# Designing a minibinder for a DUF3310 domain-containing protein

The target is a DUF3310 domain-containing protein.

Target sequence: MYRFNEDEIVKEALAYIESTYAGHYVGNRAGDKKEEIQTIDVWRTLGIESESCQSNILKYIMRYGKKDGFNKKDLLKVIHYTVLLWHFTQDED

Starting binder sequence: MSERFEELVEKFEKALKELLEADDEDEIDDKMDKADEAFFEVAMFAVENLGSDGGEDPRKEVRKLPRLYVDVLAKAAERRRKKQ

In silico complex, binder last:
Amino acid sequence: MYRFNEDEIVKEALAYIESTYAGHYVGNRAGDKKEEIQTIDVWRTLGIESESCQSNILKYIMRYGKKDGFNKKDLLKVIHYTVLLWHFTQDED
Amino acid sequence: MSERFEELVEKFEKALKELLEADDEDEIDDKMDKADEAFFEVAMFAVENLGSDGGEDPRKEVRKLPRLYVDVLAKAAERRRKKQ
């Protein structure tokens, strides 16, 4: 049993991450934008994905609880970049 | 290295300096967005110009910037904490 709704929160975070993929394929310019995926691919091409995930995690943590209050979207961003950072660094050892 | 690349890097470095000097939360928030936009401009220019500069590889210079950005963000967070 989860005392702090961990399972529900993780499910919501996964749904958020999934939605970032759907938006990239829907625009009528379809290609509207793969802007988030494109940004990640740019980082990987340059070999800067680890630190770029870290800077984004820091940015959204610094934003959380400030100007926009306790904005859930800021935490969803942090979780998404943390998942990516884990993925990109798991083989660094 | 091209003049355009150097201009984009200087724009990013200026944004980082402004972020370190920001005094209130709205200004910090604004400077973080501006630094992020400038960083992406450098990165995109570097990708678009791989192999076009006659042997100079922009990747080496670009790879120095993300650590700087992380370090500046960490310093900005610490400065904010001390103001409490």

Every complex described here is a computed model, and every binding outcome is a prediction rather than a measurement.

## 1. R63Q and V70L

Problem: Claim: this variant and the parent sequence, meaning the best design so far, are predicted to bind about equally. True or false?

Solution: True, so the parent sequence stays. Both mutations lie in the binder's third helix. Gln63, like the arginine it replaces, hydrogen-bonds to the backbone of target Leu46 and rests against Ile48, suggesting that neither contact needs a positive charge. Leu70 keeps valine's contacts with target Gln54 and Ser55 but lets go of Glu51.

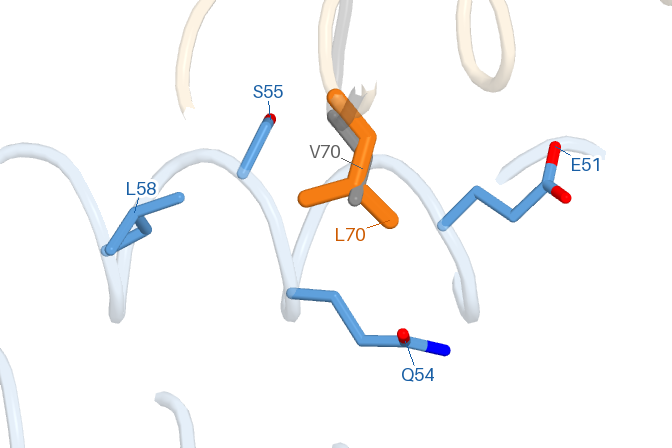
V70L beside target Glu51, Gln54, Ser55 and Leu58, with the old side chain gray, the new one orange and target residues blue. Here and below, any dashes link polar atoms that lie close in one sampled model; the discussion ignores those that don't recur across predictions.

## 2. F40W and L73Y

Problem: Sort this variant into one of three bins: predicted stronger binder, weaker binder or no change.

Solution: Weaker binder, and both mutations are dropped. In the second helix, Trp40 adds target Val42 to phenylalanine's contact with Thr39. In the third, Tyr73 reaches target Lys59 as well as Ser55 and Leu58. Binder Val47, however, loses target Thr45. The larger rings may disturb the fit, though neither can be blamed individually.

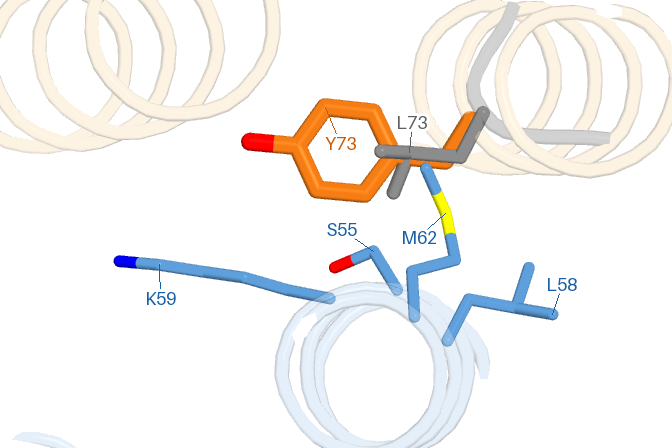
L73Y with target Ser55, Leu58, Lys59 and Met62.

## 3. V47Y and R67K

Problem: The budget covers only variants predicted to improve binding. Does this one qualify?

Solution: It qualifies, and becomes the parent sequence. Tyr47, in the second helix, lies against target Val42 and Thr45, as valine did. Lys67, in the third, still touches target Glu51 but gives up arginine's salt bridge. Binder Leu50, Val62 and Arg63 gain contacts with target Leu46, Ile48 and Gly47, respectively. Closer seating on this largely nonpolar patch may explain the gain, which belongs to the two mutations jointly.

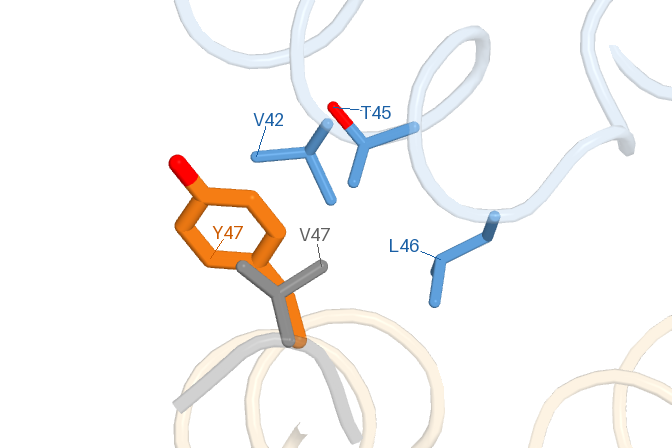
V47Y with target Val42, Thr45 and Leu46.

## 4. F40Q

Problem: What is the likely effect of F40Q?

Solution: No real change in predicted binding, so Phe40 stays. In the current parent sequence its ring only grazes target Thr39, and glutamine merely brushes Thr39 and Trp43. With so little contact, an aromatic side chain seems to offer no advantage over a polar one.

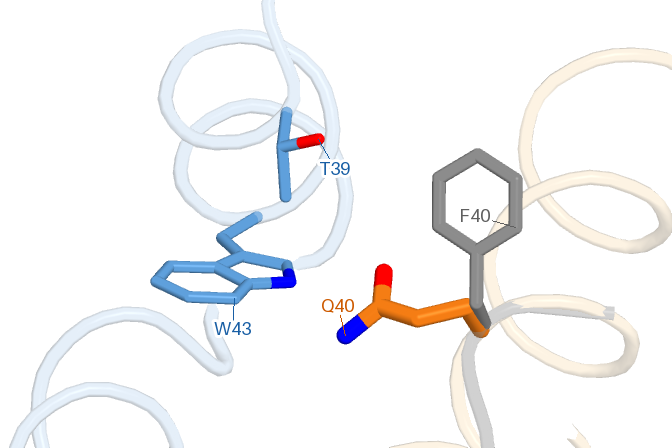
F40Q with target Thr39 and Trp43.

## 5. V70L

Problem: Claim: the V70L variant and the parent sequence are predicted to bind about equally. True or false?

Solution: False; the variant is predicted to bind worse, and Val70 stays. Both side chains touch target Glu51, Gln54 and Ser55, so the contacts do not explain the loss. The same mutation made no net difference alongside R63Q in the starting design, so its cost may depend on its surroundings.

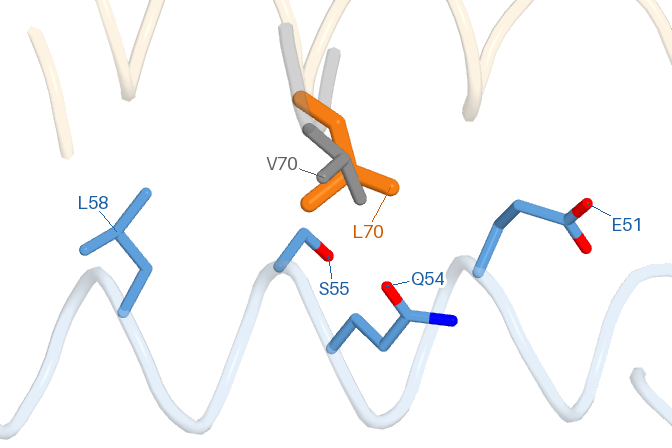
V70L with target Glu51, Gln54, Ser55 and Leu58.

## 6. M32H

Problem: Does M32H sort as a predicted stronger binder, a weaker binder or no change?

Solution: A weaker binder, so Met32 stays. From the second helix, this flexible, nonpolar side chain spans target Lys59 and Met62. The stiffer, more polar histidine touches only Lys59, and binder Ala77 and Arg80 also lose hold of Met62. Binder Glu25, Asp26 and Asp29 gain contacts with target Lys67, but these apparently cannot make up for leaving Met62 uncovered.

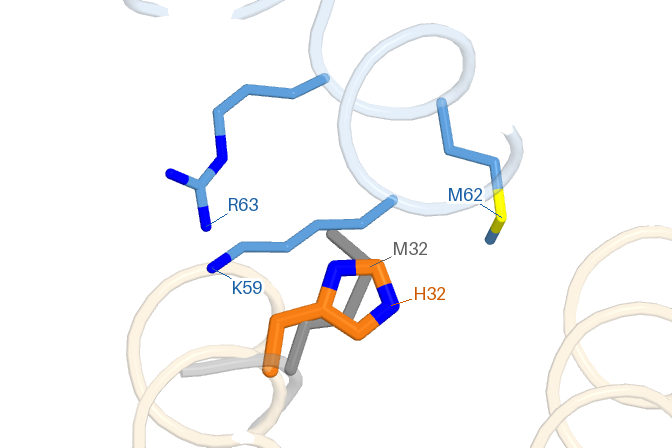
M32H with target Lys59, Met62 and Arg63.

## 7. P66Y

Problem: If only predicted improvements earn a place in the budget, does P66Y get one?

Solution: No; predicted binding falls sharply, and the variant is discarded. Pro66, in the third helix, sits against target Ile48 and Glu51. Tyrosine keeps both, reaches Ser52 and hydrogen-bonds to Ser55. Yet binder Leu50 loses target Leu46, and binder Arg63 loses its hydrogen bond to that residue's backbone. Despite its added contacts, the bulky ring probably wedges this part of the interface apart.

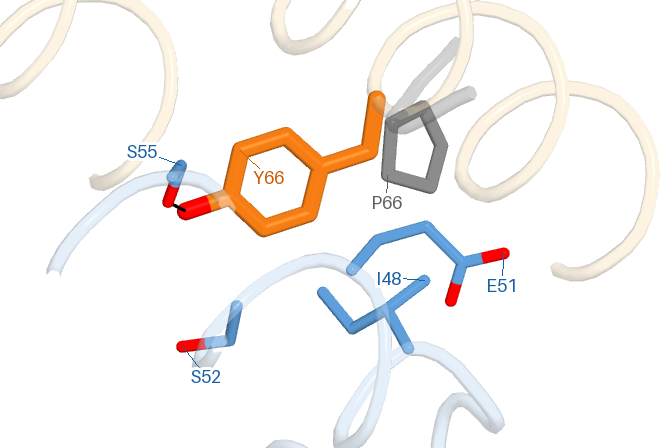
P66Y with target Ile48, Glu51, Ser52 and Ser55.

## 8. D36L

Problem: What is D36L likely to do?

Solution: It lowers predicted binding and is not kept. Asp36, in the second helix, forms a salt bridge with target Lys59. Leucine touches the lysine but cannot pair with its charge. Binder Asp33 takes up a bridge to Lys59, while Val70 slips from target Glu51 and Gln54 toward Leu58. Losing the original charge pair plausibly unsettles the fit.

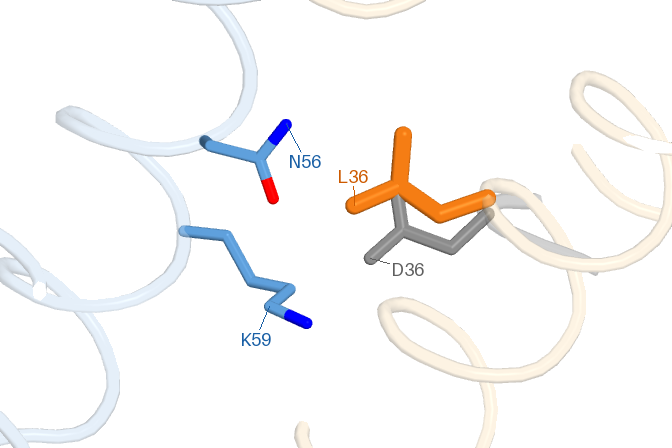
D36L with target Asn56 and Lys59.

## 9. M32L and L73I

Problem: Claim: this variant is expected to bind about as well as the parent sequence. True or false?

Solution: False; it is expected to bind worse, and neither mutation is kept. Leu32 holds target Met62 but loses Lys59, while Ile73 retains leucine's contacts with target Ser55 and Leu58. Both mutations preserve nonpolar character, so shape may be the issue, whether the shorter reach at 32 or the different branching at 73.

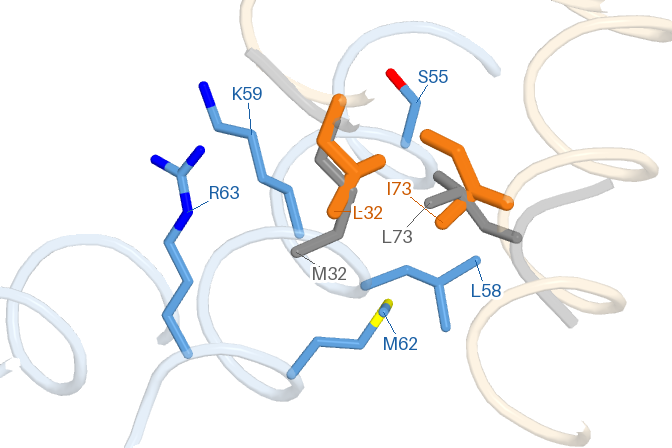
M32L and L73I with target Ser55, Leu58, Lys59, Met62 and Arg63.

## 10. F40L

Problem: Which predicted bin fits F40L: stronger binder, weaker binder or no change?

Solution: No change, and the parent sequence stands. Leucine, like phenylalanine, only skims target Thr39. Binder Leu50 loses target Leu46 at no evident cost. Together with F40Q, this suggests that position 40 contributes little.

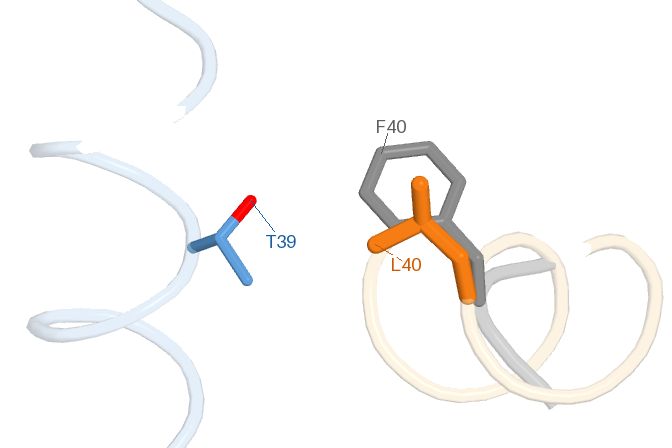
F40L with target Thr39.

## 11. D36E

Problem: Does D36E qualify for a budget reserved for predicted gains?

Solution: It does not; predicted binding goes down, and Asp36 stays. Glutamate preserves both the packing and the salt bridge with target Lys59, so the contacts leave the loss unexplained. Since leucine also fares worse, the site may need aspartate's short length as well as its charge.

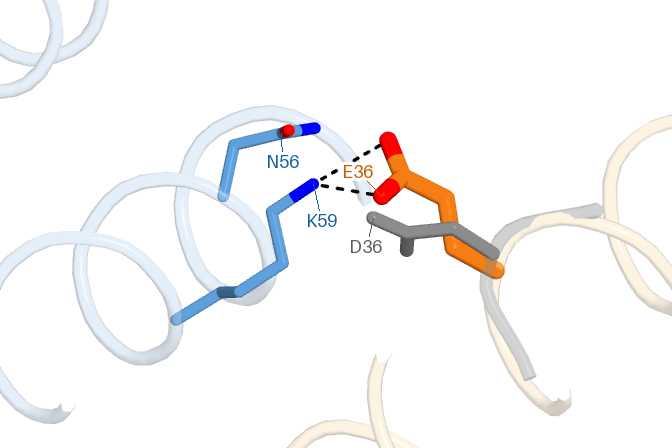
D36E with target Asn56 and Lys59.

## 12. L73T

Problem: What effect is expected from L73T?

Solution: A large loss in predicted binding, so Leu73 stays. The smaller, more polar threonine touches target Leu58 but no longer Ser55. Binder Arg63 also loses target Gly47, and binder Lys67 loses Glu51, although Asp33 gains a salt bridge to target Lys59. Leucine's size and shape probably help seat the third helix, consistent with the losses in the variants carrying tyrosine or isoleucine here.

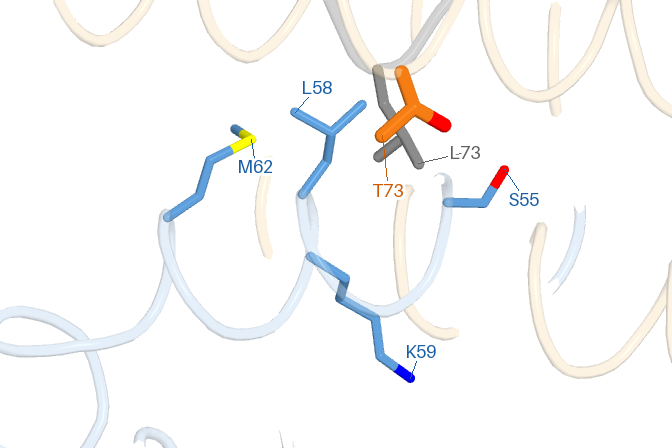
L73T with target Ser55, Leu58, Lys59 and Met62.

## 13. M44W

Problem: Claim: M44W leaves predicted binding about where it is in the parent sequence. True or false?

Solution: True, and Met44 is retained. From the second helix, methionine rests on target Val42. Tryptophan keeps that contact and extends to Val26. There appears to be room for a large ring, but the extra nonpolar contact brings no clear benefit.

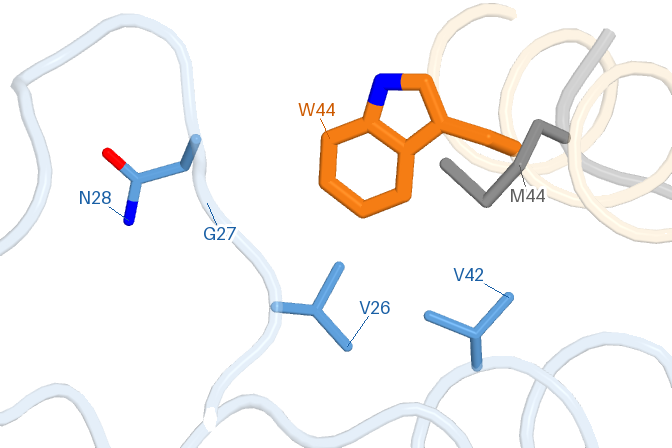
M44W with target Val26, Gly27, Asn28 and Val42.

## 14. P66A

Problem: Sort P66A by its prediction: stronger binder, weaker binder or no change.

Solution: Stronger binder, and it becomes the parent sequence. Alanine touches target Ile48 and Glu51 just as proline does, and the only new contact is between binder Asp29 and target Lys67. The contacts say little about the gain. Alanine may suit the site by staying small, unlike tyrosine, while supplying the helical backbone hydrogen bond that proline cannot donate.

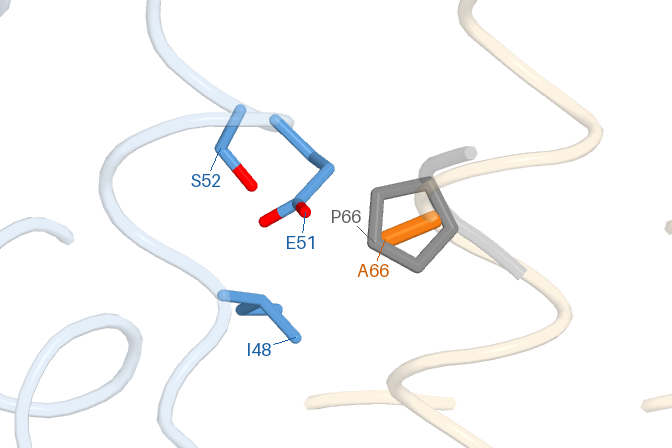
P66A with target Ile48, Glu51 and Ser52.

## 15. V62K

Problem: With funds only for variants expected to bind better, does V62K qualify?

Solution: No; expected binding drops steeply, and Val62 stays. This third-helix valine nestles against target Ile48, which lysine scarcely reaches. Binder Arg63 loses target Gly47 and Ile48, and binder Tyr47 loses Leu46. A long, charged side chain probably disrupts this nonpolar patch, and new polar contacts from binder Glu25 to target Lys66 and binder Arg59 to target Thr45 do not compensate.

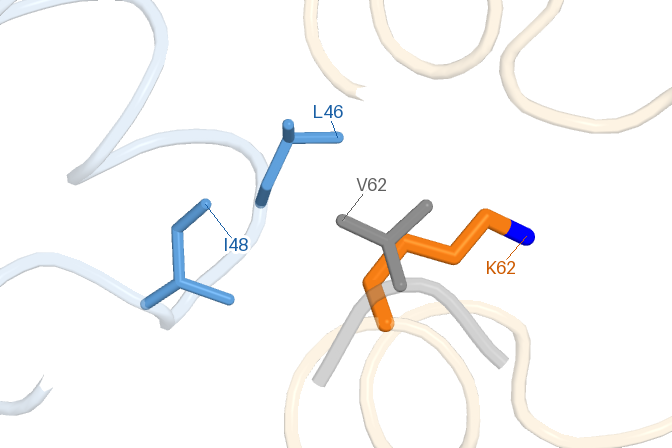
V62K with target Leu46 and Ile48.

## 16. F40Q and V70L

Problem: What is the likely effect of combining these mutations?

Solution: No real change in predicted binding, and neither is adopted. Gln40 trades phenylalanine's faint contact with target Thr39 for a hydrogen bond to Trp43. Leu70 keeps target Gln54 but loses Glu51 and Ser55. The effects may cancel, or both may be small in this parent sequence.

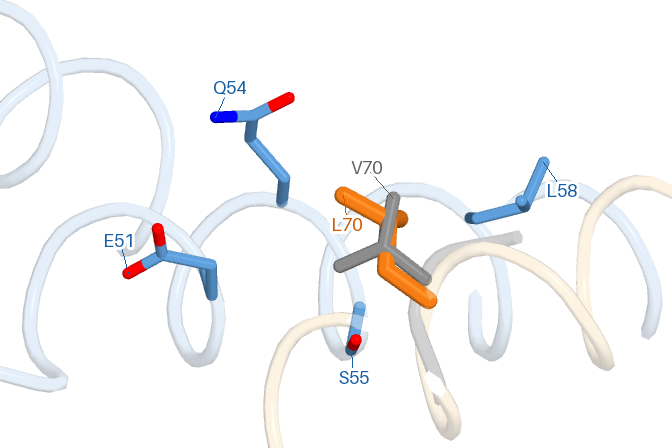
V70L with target Glu51, Gln54, Ser55 and Leu58.

## What the target wants from a binder

The best design carries V47Y, R67K and P66A. Its interface is modelled with confidence, and it is predicted to bind far better than the starting design.

Final binder sequence: MSERFEELVEKFEKALKELLEADDEDEIDDKMDKADEAFFEVAMFAYENLGSDGGEDPRKEVRKLAKLYVDVLAKAAERRRKKQ

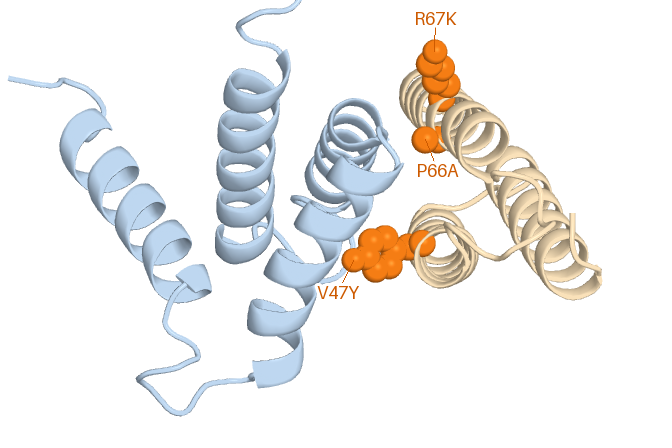
The whole final complex, with the target pale blue, the binder pale orange and side chains that differ from the start as orange spheres.

The predictions favor close nonpolar packing over the target's Val42 to Ile48 stretch, supplied by binder Tyr47, Val62 and a small, helix-friendly Ala66. Tyr47 is supported only in combination with binder Lys67. Binder Arg63 adds a hydrogen bond to the backbone of target Leu46.

Along the target helix running from Glu51 to Arg63, they favor binder Val70 and Leu73 near Ser55, Met32 across Lys59 and Met62, and the short, acidic Asp36 paired with Lys59. Binder Asp29 and Asp33 also form salt bridges with target Arg63, though neither is varied here.

Binder positions 40 and 44 appear tolerant. The predictions argue against a bulky ring at 66, a long, charged side chain at 62, a small polar one at 73, and even conservative changes at 36. Extra contacts alone are a poor guide, especially when they displace packing around target Leu46, Ile48 or Met62.